Substitutions in a Nanobody Facing a PqqD Family Protein

The surface covered by the binder was built mostly from β-strands, with helical residues at one side and short loops between them. Much of it was nonpolar, with a few charged and hydroxyl-bearing side chains. It belonged to a PqqD family protein from Bacteria candidate phyla, and the binder was a nanobody of 119 residues. Both structures and outcomes were computed, not measured: each effect on binding was inferred from how a structure prediction model scored the interface. Numbering is sequential along each chain shown.

Target sequence: MEESFKPRISCRFKIRQDIESWIGFFETRGVLTFNEAGAFIAGQMEGGKTIRQIGEAAKDRFPNMEDPMNEVISIAEQLKEAGLFE

Starting nanobody sequence: QVQLVESGGGLVQPGGSLRLSCAASGFYLDDYNTYWVRQAPGKGPEWLSHMSGGGDTKKYTDSVKGRFTISRDNAKNTLYLQMNSLKPDDTAVYYCVAAEEGSVGLLYWGQGTQVTVSS

Modelled complex:
Amino acid sequence: MEESFKPRISCRFKIRQDIESWIGFFETRGVLTFNEAGAFIAGQMEGGKTIRQIGEAAKDRFPNMEDPMNEVISIAEQLKEAGLFE
Amino acid sequence: QVQLVESGGGLVQPGGSLRLSCAASGFYLDDYNTYWVRQAPGKGPEWLSHMSGGGDTKKYTDSVKGRFTISRDNAKNTLYLQMNSLKPDDTAVYYCVAAEEGSVGLLYWGQGTQVTVSS
Repeated sequence: MEESFKPRISCRFKIRQDIESWIGFFETRGVLTFNEAGAFIAGQMEGGKTIRQIGEAAKDRFPNMEDPMNEVISIAEQLKEAGLFE
Repeated sequence: QVQLVESGGGLVQPGGSLRLSCAASGFYLDDYNTYWVRQAPGKGPEWLSHMSGGGDTKKYTDSVKGRFTISRDNAKNTLYLQMNSLKPDDTAVYYCVAAEEGSVGLLYWGQGTQVTVSS
């Protein structure tokens, strides 16, 4: 996935924290789980930021993350495979 | 192939107890975060309880805290929900849910088991 790509998650997909877990809902059904960093990264995929920009935001927020760019690309690929992009 | 199968539902009187089971195959429950979720007719799903993969963390929503207990038998690869002091409002389909760990992971759902609390 290109670093210049601007991922946009479906407006029908929402991430909420429930019982100390981050759950991604498509309409009303929970379909994905996230850790805190994953929920932050996915929440940046609103169509206005490139993969590179999201990686930089993730590095700033989670300075101990070992490979922010790889995490962003991995999450984006999984969301794309799940049909959750617009 | 990942599969979760719930059992132990049924009809029970108010104040009664039930134990739900969720048998997992295709993966080991102690590697996954696991949950019990229920859905009553005409309502959205309610996430009741969570157990971490290591089993060290157990959490409950306020509506079931003190009445329901999540547990796991790793040798049988089975998750349990002990439900005590049951109320008519507990009537729902109960689902077992398993979540892959990591920055993002899939949720796997069982088919559900019906619990009906009625006099």

In the starting model, the third binding loop (CDR3) lay along target residues Gly30 to Asn35. Backbone-to-backbone hydrogen bonds joined binder Gly102 and Ser103 to target Asn35, Gly105 to Thr33, and Leu107 to Val31. Binder Val104 packed against target Leu32, Phe34, Ile75 and Gln78, while Ser103 reached helical Glu71 and Ile75. Elsewhere, binder Tyr35 (CDR1) met target Ser21, His50 and Lys59 (CDR2) met the loop at Ile19 and Glu20, and the framework residues Trp47 and Trp109 covered target Ile23, Phe25, Arg29 and Gly30, among others. Each step below was compared with the working design, the best-ranked version at that point.

1. The first step was Leu107→Gly in CDR3. The leucine packed against target Gly30, Val31, Leu32 and Thr33, and its backbone bonded to that of Val31. The variant ranked far lower, and the working design stayed as it was. The model settled on no reliable placement, so no new contacts can be described. Glycine has no side chain to cover this largely nonpolar patch, which probably explains the drop.

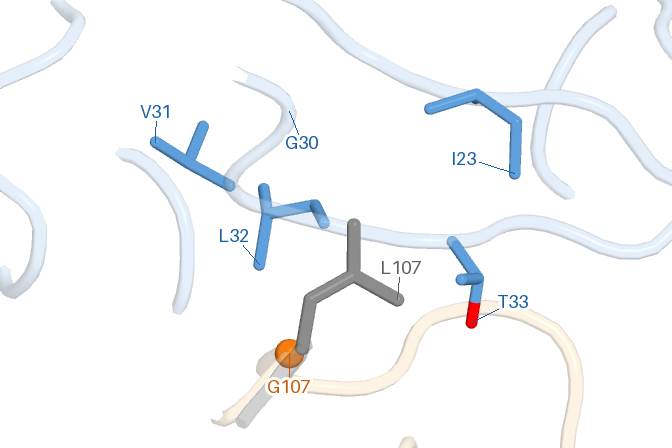
Close-up of Leu107→Gly, with the old side chain in gray, the new one in orange and target residues Ile23, Gly30, Val31, Leu32 and Thr33 in blue. In every panel, a dashed line is a polar contact in that particular model; some don't hold up in repeat predictions, and the text doesn't count them.

2. Next came Leu106→Ile, one position earlier in CDR3, where leucine made only slight contact with target Val31 and Leu32. The substitution came out ahead in the prediction and was carried forward. Ile106 packed more firmly on target Leu32, while binder Tyr35 gained contacts with Ile23 and Thr33, and His50 a hydrogen bond to Ser21. The two side chains match in size and polarity, so the gain may have come from their difference in shape.

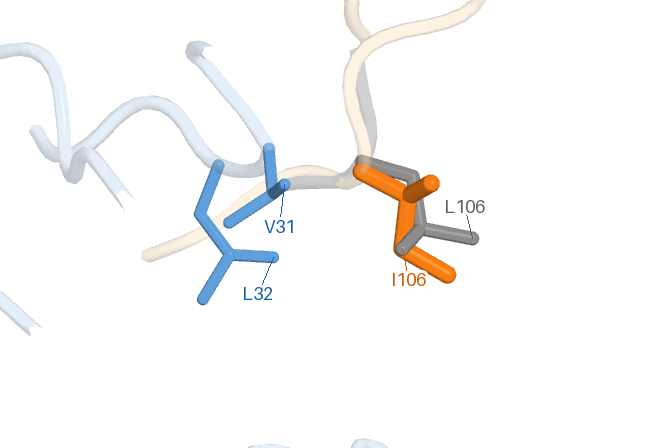
Close-up of Leu106→Ile, with target residues Val31 and Leu32.

3. Leu107→Ser was tried on the updated working design, in which Leu107 still covered target Gly30 to Thr33 and kept its backbone bond to Val31. Computed binding went down by a large margin, and the substitution was dropped. Again no trustworthy placement emerged. Serine is small and polar, and so presumably a poor substitute for leucine against Val31 and Leu32.

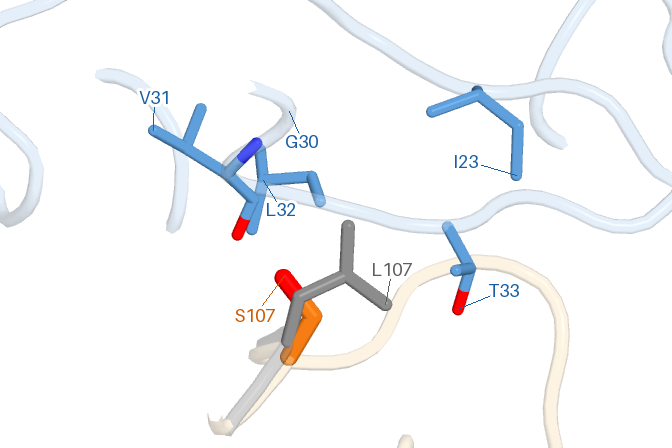
Close-up of Leu107→Ser, with target residues Ile23, Gly30, Val31, Leu32 and Thr33.

4. This step combined Tyr35→Gln, Ala99→Gln and Leu107→Ser. Tyr35 hydrogen-bonded to target Ser21 and packed on Ser21, Ile23 and Thr33; Ala99 packed on Thr33; Leu107 made the contacts already described. The triple variant fell far behind, leaving the working design unchanged. The model could not place it with confidence. Leu107→Ser had already ranked far lower alone, so the effects of the two glutamines cannot be judged here.

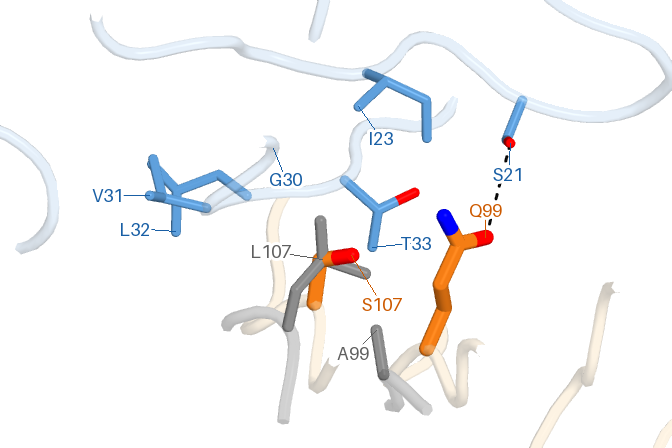
Close-up of Leu107→Ser and Ala99→Gln, with target residues Ser21, Ile23, Gly30, Val31, Leu32 and Thr33.

5. Leu107→Asp put a negative charge where leucine had met target Gly30, Val31, Leu32 and Thr33. The variant was ranked much lower and was not kept. Its predicted position was too uncertain for contacts to be read. A charged side chain would be expected to sit badly against such a nonpolar surface.

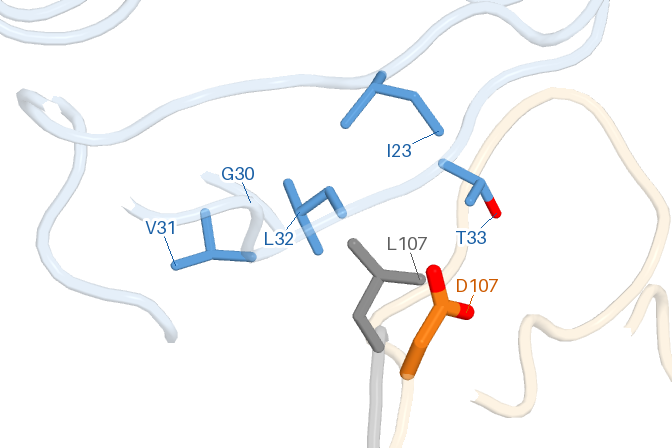
Close-up of Leu107→Asp, the variant laid onto the earlier design's pose, with target residues Ile23, Gly30, Val31, Leu32 and Thr33.

6. Leu107→Arg exchanged the same leucine, with the same four packing partners, for a long, positively charged residue. In the prediction it came out far behind, and the working design stood. No dependable pose was obtained. Arginine is larger than leucine, so size alone did not rescue the position; its charge is the likelier difficulty.

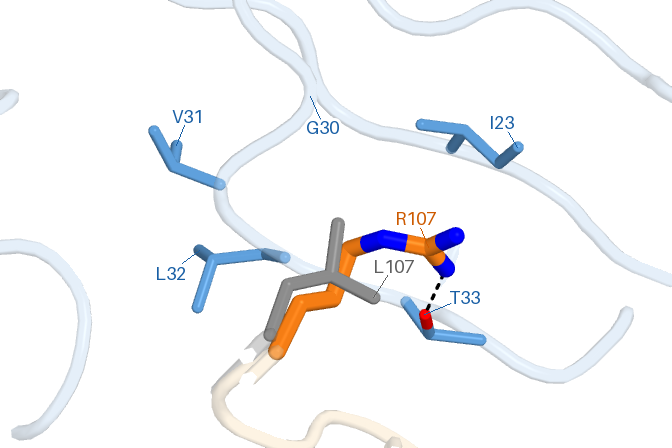
Close-up of Leu107→Arg, with target residues Ile23, Gly30, Val31, Leu32 and Thr33.

7. His50→Tyr altered CDR2, where histidine packed on target Ile19 and hydrogen-bonded to Ser21. The ranking was essentially level, and histidine was retained. Tyr50 packed on target Glu20 instead. Around it, binder Tyr35 exchanged its packing on Ser21, Ile23 and Thr33 for Ile19, while Lys59 gained Ile19 and Leu107 gained Ile23. These gains and losses may simply have offset one another.

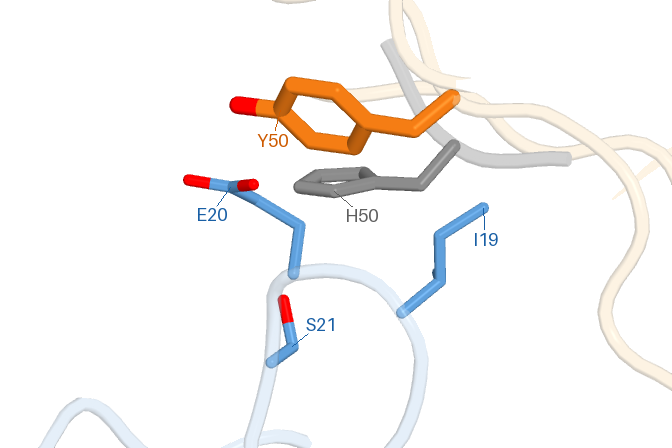
Close-up of His50→Tyr, with target residues Ile19, Glu20 and Ser21.

8. Ile106→Pro changed the residue that packed on target Leu32. The variant ranked lower, so isoleucine stayed. Pro106 made only faint contact with target Val31 and Leu32. Binder Tyr35 also lost its packing on Thr33, though Lys59 gained Ile19. Proline is smaller than isoleucine and probably filled less of the space beside Leu32.

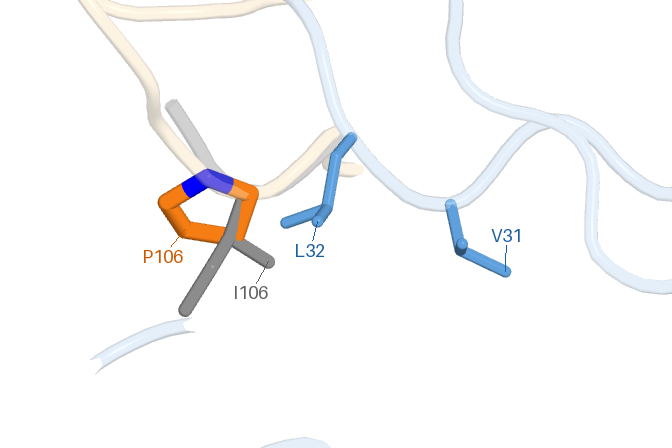
Close-up of Ile106→Pro, with target residues Val31 and Leu32.

9. Lys59→Val removed a CDR2 lysine that packed on target Glu20 and formed a salt bridge with it. Computed binding went up by a large margin, and valine joined the working design. Val59 packed on both Ile19 and Glu20 of the target. Binder His50 now packed on Ser21 but lost its hydrogen bond there, and Tyr35 lost Ile23. Nonpolar contact with Ile19 apparently outweighed the lost salt bridge in the prediction.

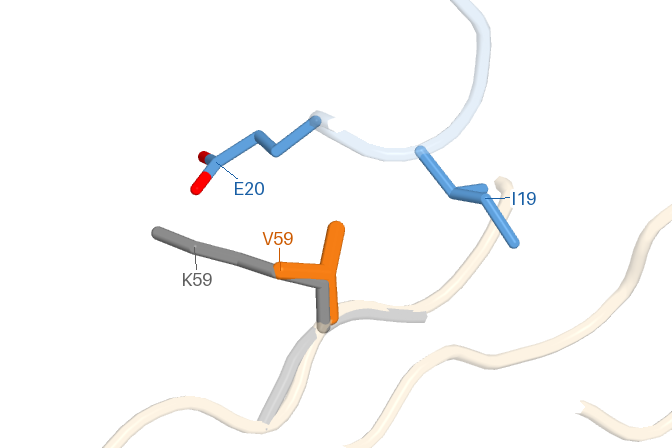
Close-up of Lys59→Val, with target residues Ile19 and Glu20.

10. Three CDR3 substitutions were made together: Gly102→Leu, Ser103→Arg and Gly105→Glu. Gly102 and Ser103 shared backbone bonds with target Asn35, Ser103 also hydrogen-bonded to Glu71 and packed on Ile75, and Gly105 held the backbone of Thr33. The combination ranked far lower and was discarded. Arg103 formed a salt bridge with target Glu71, and both it and Glu105 kept their backbone bonds. Leu102 lost its own, touching Phe34 and Asn35 only lightly. That loss may have contributed, but the three effects cannot be separated.

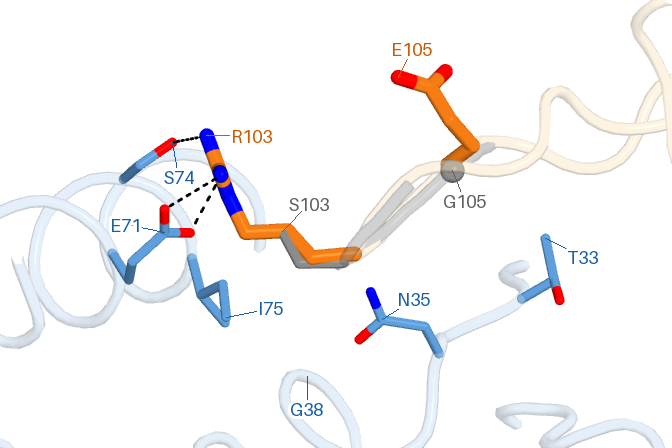
Close-up of Ser103→Arg and Gly105→Glu, with target residues Thr33, Asn35, Gly38, Glu71, Ser74 and Ile75.

11. Gly105→Met was tested alone at the CDR3 position whose backbone bonded to that of target Thr33. The prediction hardly separated the two versions, and glycine remained. Met105 kept the backbone bond, and its side chain added no lasting contact, which fits the unchanged ranking.

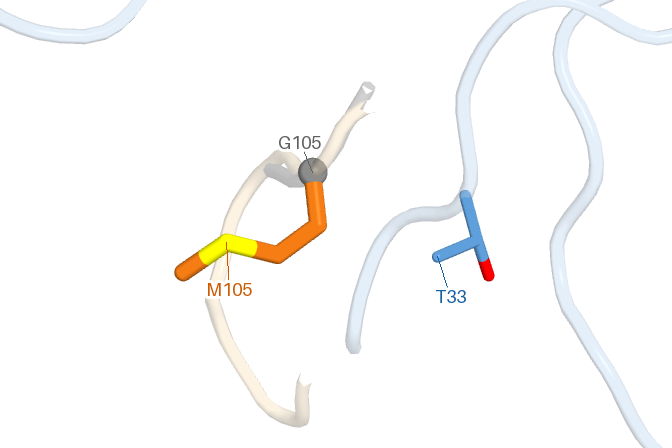
Close-up of Gly105→Met, with target residue Thr33.

12. Tyr35→Met replaced the CDR1 tyrosine that hydrogen-bonded to target Ser21 and packed on Ser21 and Thr33. The variant dropped far behind, and tyrosine was kept. Met35 held no stable contact with the target, while binder His50 exchanged its packing on Ser21 for a hydrogen bond. Methionine lacks tyrosine's hydroxyl group and aromatic ring, a likely reason for the loss.

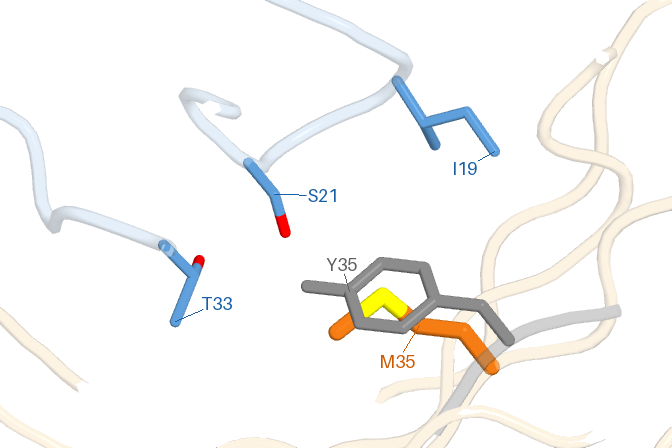
Close-up of Tyr35→Met, with target residues Ile19, Ser21 and Thr33.

13. His50→Asn, Glu100→Lys and Gly105→Tyr were introduced together. His50 packed on target Ile19 and Ser21, Glu100 lightly touched Thr33, and Gly105 bonded to the backbone of Thr33. The result ranked far lower, and none was retained. The whole binder adopted a different pose: Asn50 lost steady contact, Lys100 packed on target Gln78, and Tyr105 covered Ala37, Gly38, Glu71 and Ile75 while its backbone bonded to Asn35. With the pose changed, the drop cannot be assigned to any one residue.

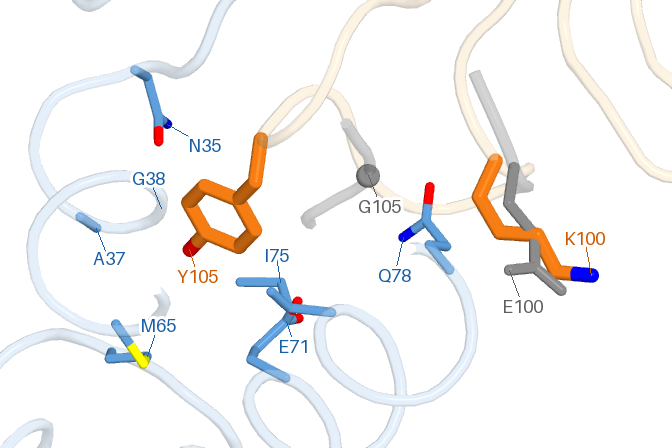
Close-up of Gly105→Tyr and Glu100→Lys, the old binder laid onto the new pose, with target residues Asn35, Ala37, Gly38, Met65, Glu71, Ile75 and Gln78.

14. Ser103→Ile, Val104→Ser and Gly105→Trp were combined. Ser103 hydrogen-bonded to target Glu71 and packed on Ile75, Val104 packed on Leu32, Phe34, Ile75 and Gln78, and the backbones of 103 and 105 bonded to Asn35 and Thr33. Computed binding fell sharply, so the working design was unchanged. Both backbone bonds survived. Ile103 packed on target Asn35, Gly38, Glu71 and Ile75, and binder Pro45 gained Thr28. Ser104 bonded to Gln78 but lost Leu32; its smaller, polar side chain may have weakened the nonpolar packing, though the cause was not isolated.

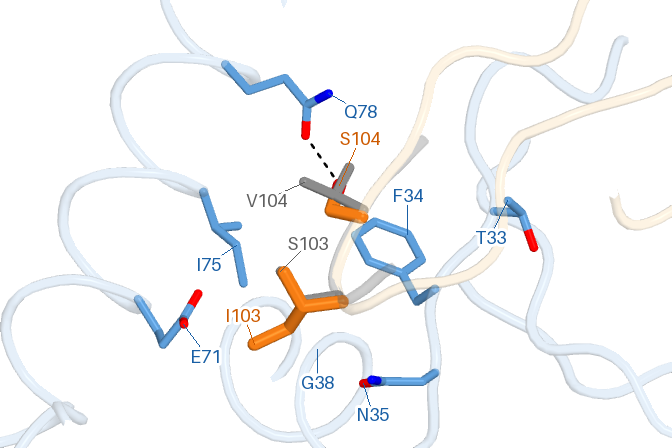
Close-up of Ser103→Ile and Val104→Ser, with target residues Thr33, Phe34, Asn35, Gly38, Glu71, Ile75 and Gln78.

15. Lys58→Thr, Ser103→Tyr and Gly105→Ser formed the next combination. Lys58 had no steady target contact; Ser103 and Gly105 made the contacts given in the previous step. This version ranked higher and became the working design. Tyr103 gave up the hydrogen bond to target Glu71 but packed across Asn35, Ala37, Gly38, Met65, Glu71 and Ile75. Thr58 still touched nothing steadily, and Ser105 merely kept its backbone bond. The broad reach of the large aromatic residue is the likeliest source of the gain, although it was not tested alone.

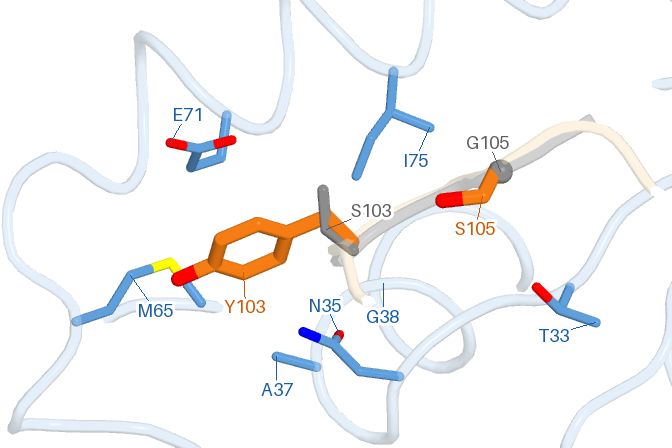
Close-up of Ser103→Tyr and Gly105→Ser, with target residues Thr33, Asn35, Ala37, Gly38, Met65, Glu71 and Ile75.

16. Val59→Lys, Tyr103→Phe and Val104→Ala were made together. Val59 packed on target Ile19 and Glu20, Tyr103 covered the helical side, and Val104 packed on Leu32, Phe34, Ile75 and Gln78. The variant came out behind and was set aside. Lys59 regained its salt bridge with target Glu20, and Phe103 kept all of tyrosine's contacts. Ala104 retained only Phe34. Binder His50 lost a hydrogen bond to the backbone of Ile19, while Tyr35 gained Ile23. The smaller alanine and the returning lysine are both plausible causes.

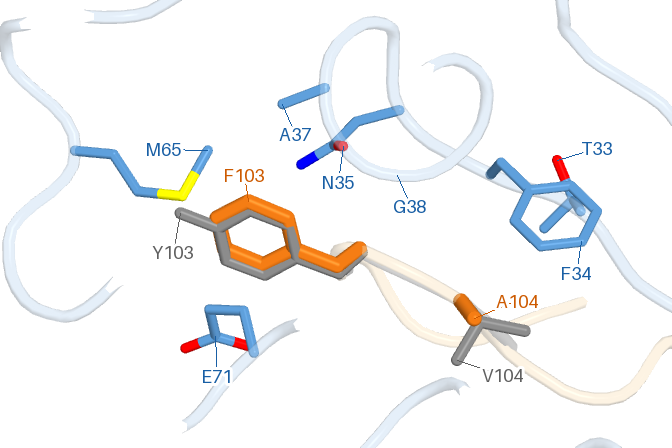
Close-up of Tyr103→Phe and Val104→Ala, with target residues Thr33, Phe34, Asn35, Ala37, Gly38, Met65 and Glu71.

17. Ser105→Thr changed the CDR3 residue whose backbone bonded to that of target Thr33. The two versions ranked about equally, and serine was kept. Thr105 preserved the backbone bond and added no contact. Both residues are small and carry a hydroxyl group, in keeping with the level result.

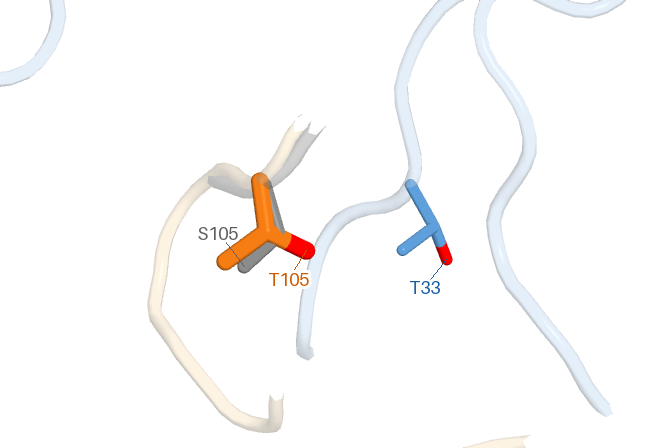
Close-up of Ser105→Thr, with target residue Thr33.

The best design overall was therefore the one reached in step 15, which ranked far above the starting nanobody. It carried Lys58→Thr, Lys59→Val, Ser103→Tyr, Gly105→Ser and Leu106→Ile.

Final nanobody sequence: QVQLVESGGGLVQPGGSLRLSCAASGFYLDDYNTYWVRQAPGKGPEWLSHMSGGGDTTVYTDSVKGRFTISRDNAKNTLYLQMNSLKPDDTAVYYCVAAEEGYVSILYWGQGTQVTVSS

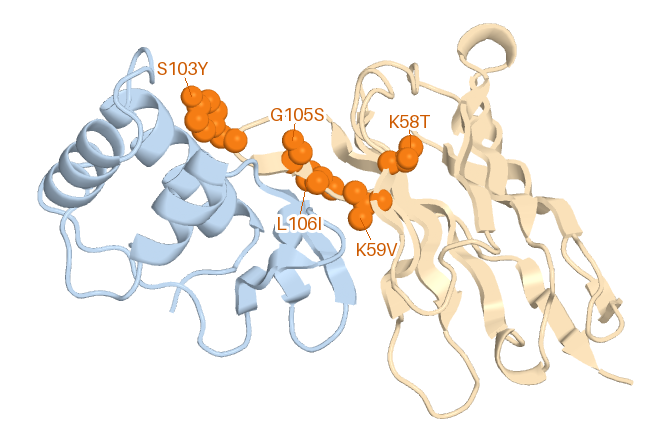
The whole final complex, with the target in pale blue, the binder in pale orange and the side chains that differ from the start as orange spheres.

What this target wants, as far as the predictions show, is a nonpolar CDR3 held along its strand. They most clearly favored leucine at binder position 107, against target Gly30 to Thr33: glycine, serine, aspartate and arginine each ranked far lower alone. Beside it, position 106 favored isoleucine over leucine, and proline ranked below isoleucine. At position 35, tyrosine was strongly preferred to methionine beside target Ser21 and Thr33. At position 59, valine was strongly preferred to lysine, so a salt bridge with target Glu20 was no substitute for nonpolar contact with Ile19.

Other lessons are less certain. A large aromatic residue at position 103 appeared to suit the target's helical side, but tyrosine arrived with two other substitutions. Valine at 104 seems worth keeping, since serine and alanine appeared only in lower-ranked combinations; the same caution applies to glycine at 102. Position 50 accepted histidine or tyrosine about equally. Position 105 tolerated methionine in place of glycine and threonine in place of serine, and its backbone bond to Thr33 mattered more visibly than its side chain. Overall, the predictions advise against placing charged, polar or very small side chains at position 107, and against trading nonpolar contact near Ile19 for charge.